# Side-chain swaps in a minibinder against an MbcA/ParS/Xre antitoxin

The starting design is a helical minibinder of 73 residues, set against a mostly helical face of a bacterial MbcA/ParS/Xre antitoxin family protein.

Target sequence: AFPLETDRKAYELAIMFIRLFRSLDAIVGGDASVASAWFRHHNTALDARPVDAVQSIAGLTHVIDYLDARRAPL

Starting binder sequence: MKKKYSEEEQVKKLAKILKKYIGKKLNGEEFDIDDEDIEEFVNLFPENKEAAKIILIALLSDPELFKKFLKEI

Computed backbone of the complex, before any changes:
Amino acid sequence: AFPLETDRKAYELAIMFIRLFRSLDAIVGGDASVASAWFRHHNTALDARPVDAVQSIAGLTHVIDYLDARRAPL
Amino acid sequence: MKKKYSEEEQVKKLAKILKKYIGKKLNGEEFDIDDEDIEEFVNLFPENKEAAKIILIALLSDPELFKKFLKEI
Repeated sequence: AFPLETDRKAYELAIMFIRLFRSLDAIVGGDASVASAWFRHHNTALDARPVDAVQSIAGLTHVIDYLDARRAPL
Repeated sequence: MKKKYSEEEQVKKLAKILKKYIGKKLNGEEFDIDDEDIEEFVNLFPENKEAAKIILIALLSDPELFKKFLKEI
């Protein structure tokens, strides 16, 4: 078995979290109720609730890309 | 005057908190996120602490999610 480098994995997850948070907050403008509602309700473009989607690599990446795309057009 | 962390500082502080829970996830240990760690975490994002909390809980709540993720990276 290979020793896992927990520091590297923690840093990678931290970066993804910050990207997710920044992209979401840029859209909701600091409104916690809007953020909560968005995160917990089914999103047709994601075909999932964002809260569920972020629990896999593919889903988390999809959510980040989705939010970044919405920031850019606005 | 409000304290804001640079992105580099946010990454470092968040990684420190996450490292604790990543180890537990990889070992298959059941855990609840300590209230103290939640407070420290949300204080990194003063502009929307509730959104940060929701995301943190979502990322850490599924016993299978980051086990597979962490093995892939």

The binder's first helix lies along the target from Thr6 to Arg22. Its second and third helices and the loop between them gather around a hydrophobic patch formed by target Phe17, Phe21 and Phe39, while its fourth helix reaches target Leu13, Gln55 and Ile57. All structures and outcomes here are computed, and none has been checked by experiment.

Each candidate is compared with the parent sequence, the best design so far, and its swaps carry forward only if it becomes the new parent. Swapped residues belong to the binder, and the partners they touch belong to the target.

## Serine in place of Ala52, glutamine in place of Phe66

Ala52 rests against target Phe21, and Phe66 against target Leu13. What happens when both become polar?

Prediction: The candidate scores below the parent. Ser52 still touches Phe21, while Gln66 leaves Leu13 and hydrogen-bonds to target Gln55. That bond may not repay the lost hydrophobic packing, though the two swaps are not separated.

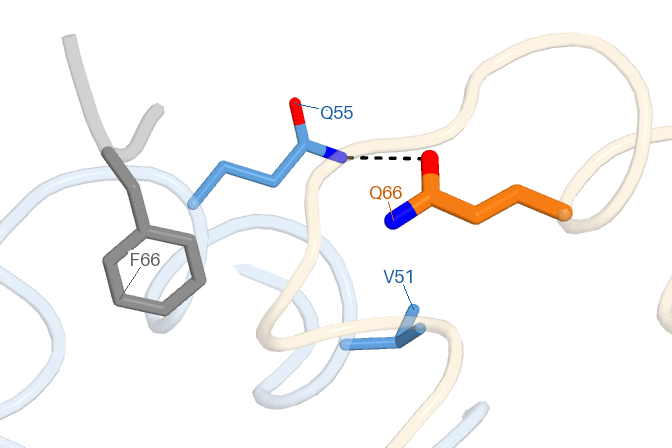
Glutamine (orange) in place of Phe66 (gray) near target Val51 and Gln55 (blue), with the old binder laid onto the new pose. The close-ups each come from a single predicted structure, whose polar contacts are dashed; some don't hold up in repeat predictions, and the text doesn't count them.

## Phenylalanine in place of Ile22, lysine in place of Glu47, aspartate in place of Asn48, glutamine in place of Leu56

Ile22 meets target Thr6, Lys9 and Ala10, and Leu56 grazes Phe17. Glu47 and Asn48 both touch Phe21; the first lies near acidic Asp25 and the second hydrogen-bonds to it. How does this set fare?

Prediction: It scores far below the parent, with no reliable bound arrangement. Repulsion between Asp48 and target Asp25 is one possible cause among several.

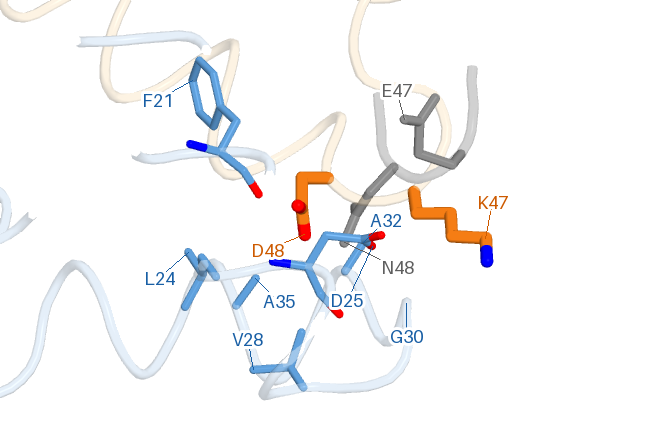
Aspartate in place of Asn48 and lysine in place of Glu47, near target Phe21, Asp25 and Gly30.

## Arginine in place of Gln10, tryptophan in place of Glu47

Gln10 hydrogen-bonds to target Arg22, and Glu47 touches Phe21 near Asp25. Do larger side chains suit these sites?

Prediction: Binding is predicted to be far worse, and the binder cannot be placed with confidence. Arg10 may repel target Arg22, or tryptophan may crowd the loop.

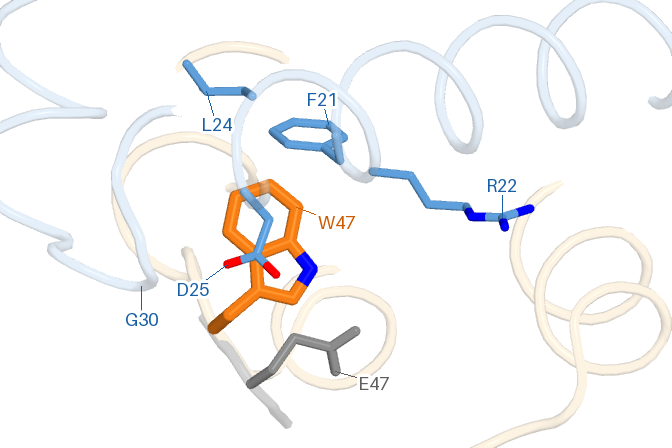
Tryptophan in place of Glu47, near target Phe21, Arg22 and Asp25.

## Leucine in place of Ile73

The binder's last residue touches target Lys9 and makes a backbone hydrogen bond to Arg8. Does moving its side-chain branch matter?

Prediction: This candidate scores above the parent and replaces it. Leu73 keeps both contacts and adds target Glu12, Leu13 and Ile57. Leucine branches farther from the backbone, which probably helps it reach between these residues.

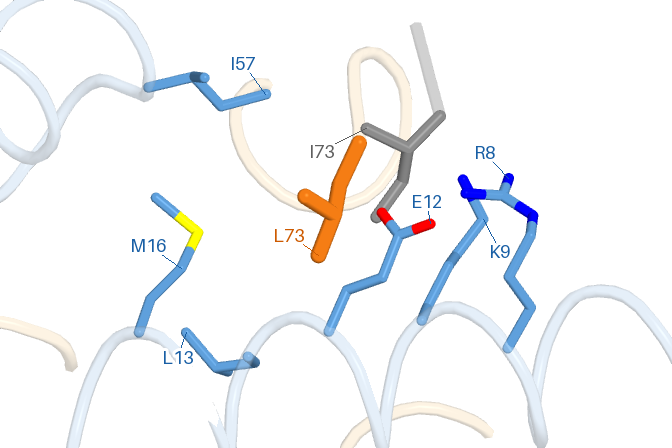
Leucine in place of Ile73, among target Arg8, Lys9, Glu12, Leu13 and Ile57.

## Leucine in place of Phe45

From its loop, Phe45 contacts target Phe17, Ile18 and Phe21. What follows from a smaller hydrophobic residue here?

Prediction: The candidate is predicted to bind far worse. Leu45 loses Phe17, the binder shifts, and binder Phe41, Glu47 and Asn48 lose contacts with the aromatic patch. The broad ring appears to support its neighbours' packing as well as its own.

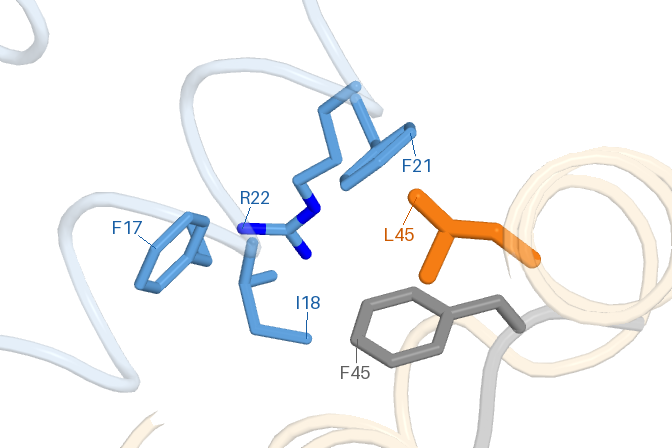
Leucine in place of Phe45, beside target Phe17, Ile18 and Phe21.

## Lysine in place of Ala15, leucine in place of Ala52

Ala15 sits against target Ala10 and Tyr11, and Ala52 against Phe21. What if both grow?

Prediction: The pair scores far below the parent and yields no trustworthy pose. Alanine lets helices approach closely, so either longer side chain could be holding the surfaces apart.

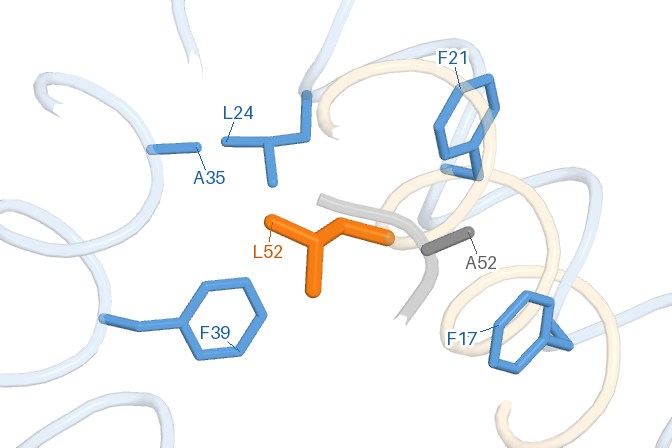
Leucine in place of Ala52, laid onto the parent's pose near target Phe17, Phe21 and Phe39.

## Threonine in place of Glu50, tyrosine in place of Phe69

Glu50 touches target Ala32, while Phe69 nestles among Leu13, Gln55, Ser56, Ile57 and Leu60. How do two hydroxyl-bearing replacements do?

Prediction: They score below the parent. Thr50 keeps Ala32, but Tyr69 has no stable target contact. Its added hydroxyl may fit poorly in that largely hydrophobic site, although threonine could also contribute.

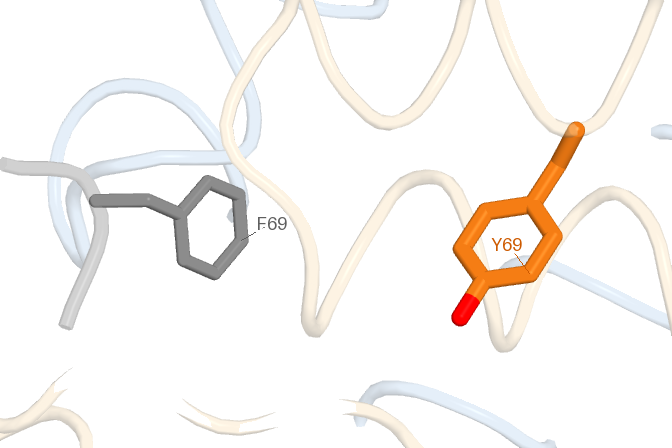
Tyrosine in place of Phe69, with the old binder laid onto the new pose.

## Asparagine in place of Glu7, arginine in place of Ser61

Glu7 forms a salt bridge with target Arg22, and Ser61 hydrogen-bonds to Gln55. What comes of changing these polar contacts?

Prediction: The candidate is predicted to bind better and becomes the parent sequence, retaining Leu73. Asn7 hydrogen-bonds to Arg22. Arg61 lies against target Val51 and forms a salt bridge with Asp52, which may outweigh the nearby positive charge of target Arg49. Neither swap is tested alone.

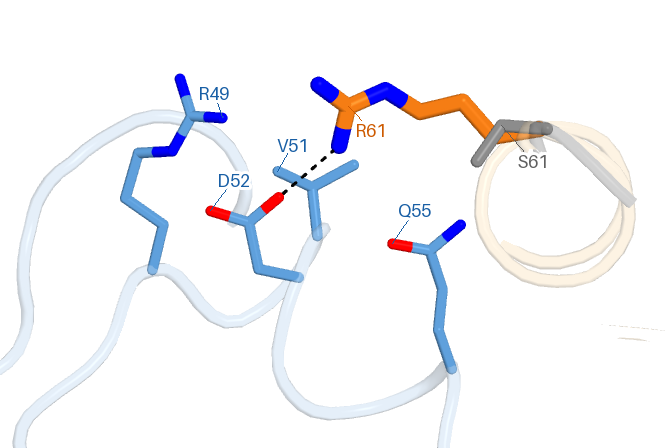
Arginine in place of Ser61, near target Arg49, Val51, Asp52 and Gln55.

## Valine in place of Gln10, lysine in place of Ala15, leucine in place of Ile55, isoleucine in place of Leu73

Gln10 meets target Ile18 and Arg22, and Ala15 meets Ala10 and Tyr11. Ile55 sits in the aromatic patch, and Leu73's partners include Leu13 and Ile57. How do these swaps fare together?

Prediction: The result is far below the parent's score, and the pose is uncertain. The set undoes the favorable Leu73 swap and repeats Lys15 from another low-scoring candidate, but no single cause can be assigned.

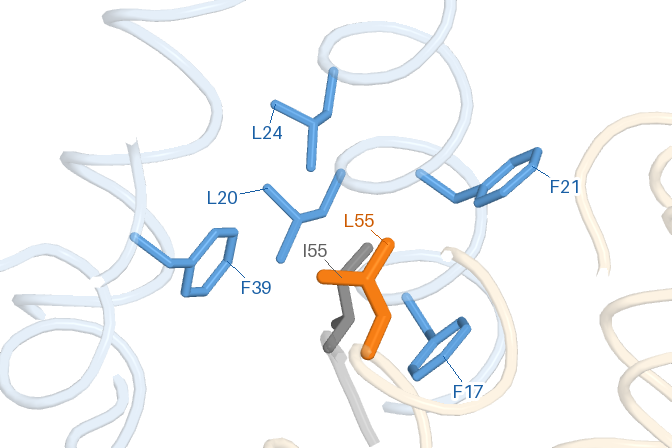
Leucine in place of Ile55, laid onto the parent's pose among target Phe17, Phe21 and Phe39.

## Phenylalanine in place of Asn48, serine in place of Ala52

Both original residues touch target Phe21, and Asn48 hydrogen-bonds to Asp25 and the Gly30 backbone. What do a ring and a hydroxyl do here?

Prediction: This pair scores far below the parent. The binder shifts, with Phe48 against target Phe21, Arg22 and Asp25, and Ser52 hydrogen-bonded to Asp25. Losing asparagine's bonds may let the loop slip in this setting.

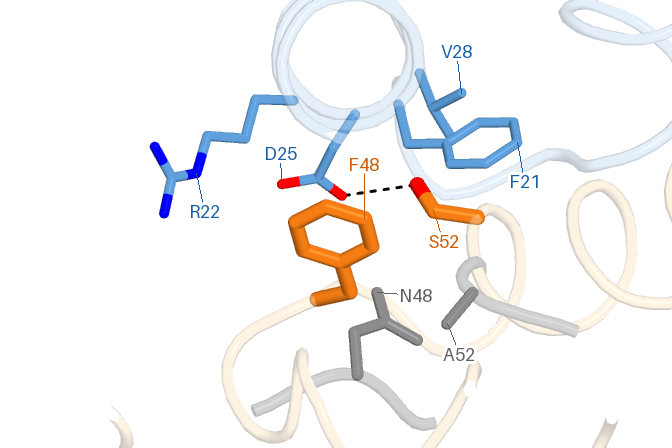
Phenylalanine in place of Asn48 and serine in place of Ala52 near target Phe21, Arg22 and Asp25, with the old binder laid onto the new pose.

## Leucine in place of Asn48, leucine in place of Ala51, isoleucine in place of Leu56, arginine in place of Lys71

Asn48 bonds to target Asp25 and Gly30, Ala51 touches Phe21, Leu56 touches Phe17, and Lys71 only brushes Lys9. What is the net effect?

Prediction: The candidate scores about level with the parent, which stays. Leu48 contacts target Phe21, Leu24 and Asp25, and Leu51 adds Phe39, while Ile56 and Arg71 have no lasting partners. New hydrophobic packing may offset the lost hydrogen bonds.

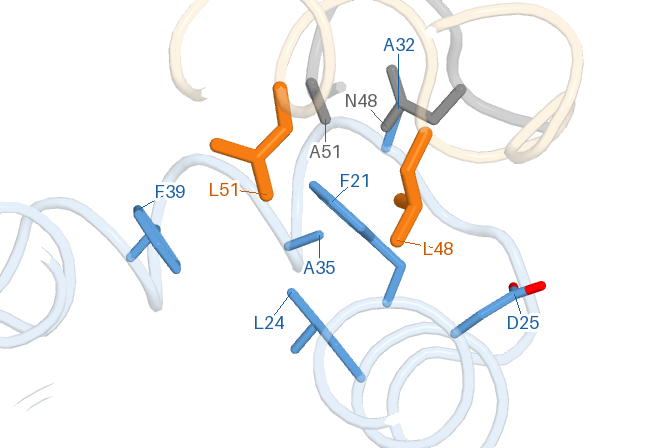
Leucines in place of Asn48 and Ala51 near target Phe21, Leu24 and Phe39, with the old binder laid onto the new pose.

## Tyrosine in place of Leu18, leucine in place of Ala52

Leu18 lies over target Ala10, Leu13 and Ala14, and Ala52 adjoins Phe21. How does added bulk affect them?

Prediction: Far worse binding is predicted, without a dependable pose. Tyrosine may be too large between these helices, and Leu52 again accompanies a steep drop, so crowding is plausible at either site.

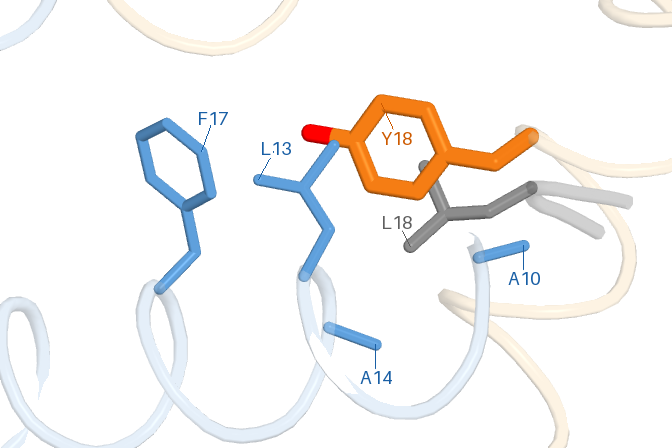
Tyrosine in place of Leu18, near target Ala10, Leu13, Ala14 and Phe17.

## Phenylalanine in place of Gln10, alanine in place of Leu59, glutamate in place of Asp62, lysine in place of Leu70

Gln10 bonds to target Arg22, Leu59 contacts Phe17 and Val54, Asp62 skims Gln55, and Leu70's backbone bonds to Lys9. Where does this combination land?

Prediction: It scores far below the parent, and its placement is unresolved. Removing glutamine's amide or Leu59's hydrophobic bulk could be costly, but there are no reliable contacts to decide the matter.

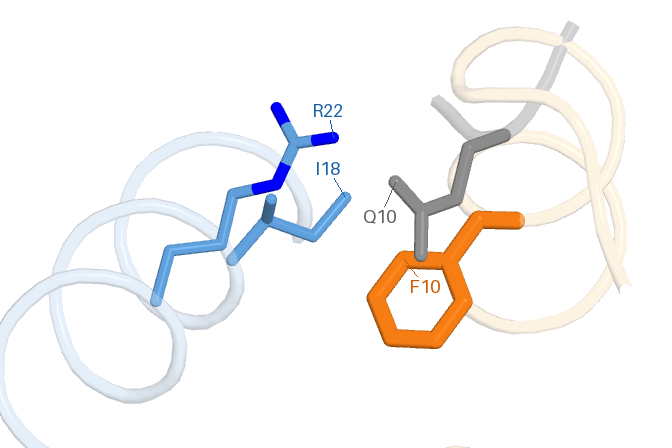
Phenylalanine in place of Gln10, beside target Ile18 and Arg22.

## Tyrosine in place of Gln10, isoleucine in place of Lys12, valine in place of Leu18, tyrosine in place of Ile55

Gln10 meets target Ile18 and Arg22, Lys12 has no regular partner, and Leu18 covers Ala10, Leu13 and Ala14. Ile55 touches Phe17, Leu20, Phe21, Leu24 and Phe39. What does reshaping them bring?

Prediction: The candidate is predicted to bind far worse, and no convincing pose emerges. Tyr55 may overfill the hydrophobic patch and Val18 may underfill its site, though neither effect is isolated.

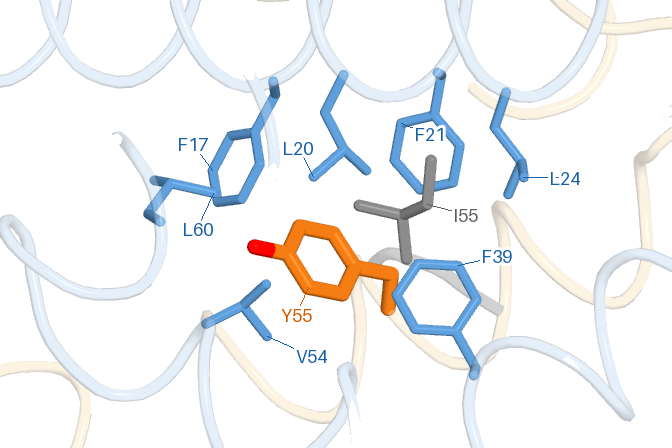
Tyrosine in place of Ile55, among target Phe17, Leu20, Phe21, Leu24 and Phe39.

## Phenylalanine in place of Asn48

Asn48 touches target Phe21 and hydrogen-bonds to Asp25 and Gly30. How does phenylalanine fare by itself?

Prediction: Alone, it scores far below the parent. Phe48 touches Phe21 and Asp25 but makes neither bond, and binder Phe41 and Phe45 lose target Phe17. In this sequence, the ring apparently gains too little packing to compensate.

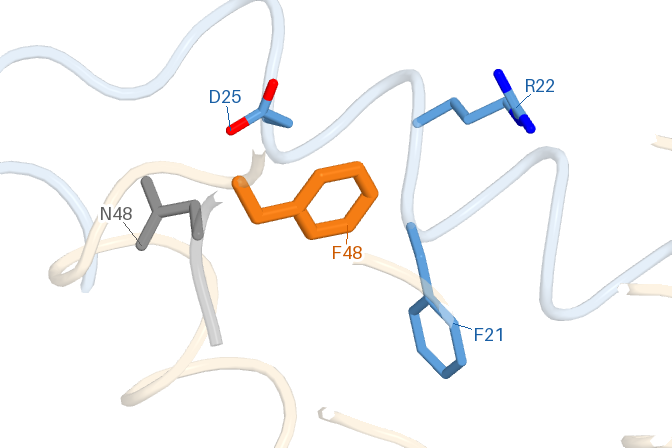
Phenylalanine in place of Asn48 near target Phe21, Arg22 and Asp25, with the old binder laid onto the new pose.

## Glutamine in place of Asn7, methionine in place of Arg61

Asn7 hydrogen-bonds to target Arg22, while Arg61 touches Val51 and pairs with Asp52. What do a longer amide and an uncharged chain change?

Prediction: Predicted binding is far worse. Gln7 trades the Arg22 bond for contact with target Ile18, and Met61 finds no consistent partner. The loss of one or both polar links probably contributes.

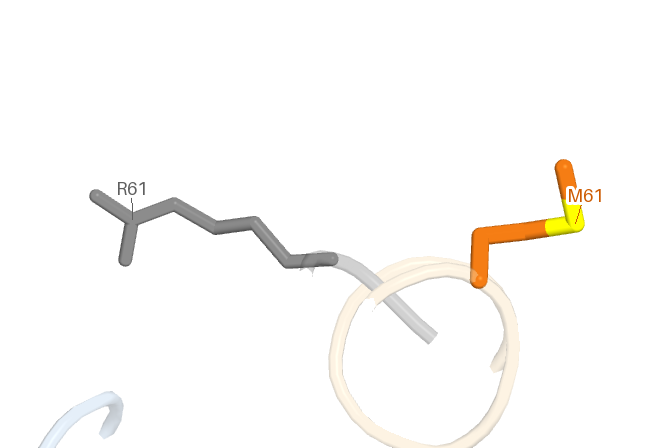
Methionine in place of Arg61, with the old binder laid onto the new pose.

## Valine in place of Ala15, phenylalanine in place of Asn48, serine in place of Ala52, asparagine in place of Leu65

Ala15 touches target Ala10 and Tyr11, Asn48 bonds to Asp25 and Gly30, Ala52 meets Phe21, and Leu65 leans on Gln55. How do these four behave together?

Prediction: The candidate scores above the parent, and all four swaps are kept. Val15 and Ser52 retain the old partners, Asn65 hydrogen-bonds to the Gln55 backbone, and Phe48 reaches target Leu24 and Ala35 as well as Phe21 and Asp25. Phe48 with Ser52 scores far below this same parent, so the difference lies with Val15, Asn65 or both. They may help seat the ring, though the contacts do not show how.

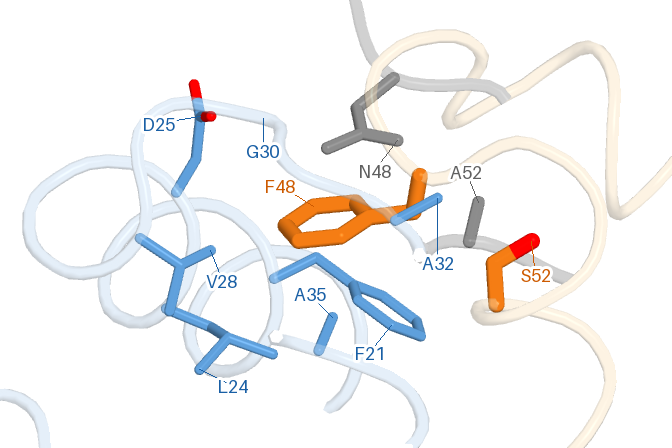
Phenylalanine in place of Asn48 and serine in place of Ala52, near target Phe21, Leu24, Asp25 and Ala35.

## The resulting design

That last candidate is the best overall and is predicted to bind far better than the start, with a confidently modelled interface. It carries Asn7, Val15, Phe48, Ser52, Arg61, Asn65 and Leu73.

Final binder sequence: MKKKYSNEEQVKKLVKILKKYIGKKLNGEEFDIDDEDIEEFVNLFPEFKEASKIILIALLRDPENFKKFLKEL

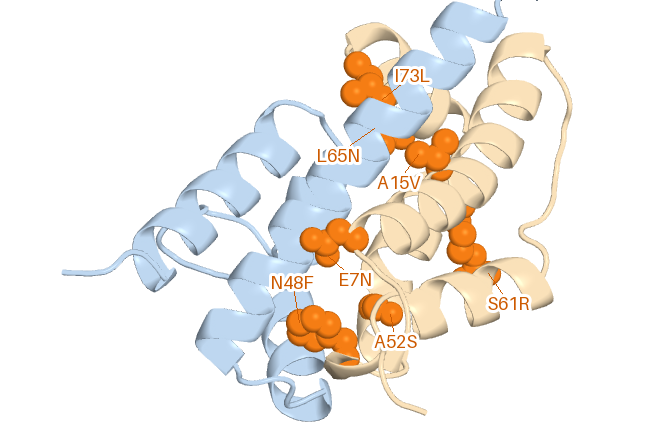
The final complex, with the target pale blue, the binder pale orange and side chains that differ from the start as orange spheres.

## What this target wants from a binder

The predictions favor close hydrophobic cover of target Phe17, Phe21 and Phe39, supplied by binder Phe41, Phe45 and Ile55. The evidence is clearest for the ring at position 45. Binder Val11, Leu14, Leu18 and Ile22 provide an aliphatic face along the first helix, with compact alanine or valine at 15. At the other end, Phe69 and Leu73 are favored near target Ile57.

Around this core, the predictions favor polar partners: binder Asn7 and Gln10 for target Arg22, and possibly Asn65 for the target's Gln55 backbone. Binder Arg61 arrives with a salt bridge to target Asp52, although that contact is absent from the final model. Position 48 depends on context: asparagine supplies hydrogen bonds, while phenylalanine is favored only in the combination where it also reaches target Leu24 and Ala35.

The predictions argue against leucine at 45 and against introducing Phe48 alone. Lysine at 15, leucine at 52, tyrosine at 18, 55 or 69, and replacements for Gln10 also deserve caution, though each is seen only alongside other swaps.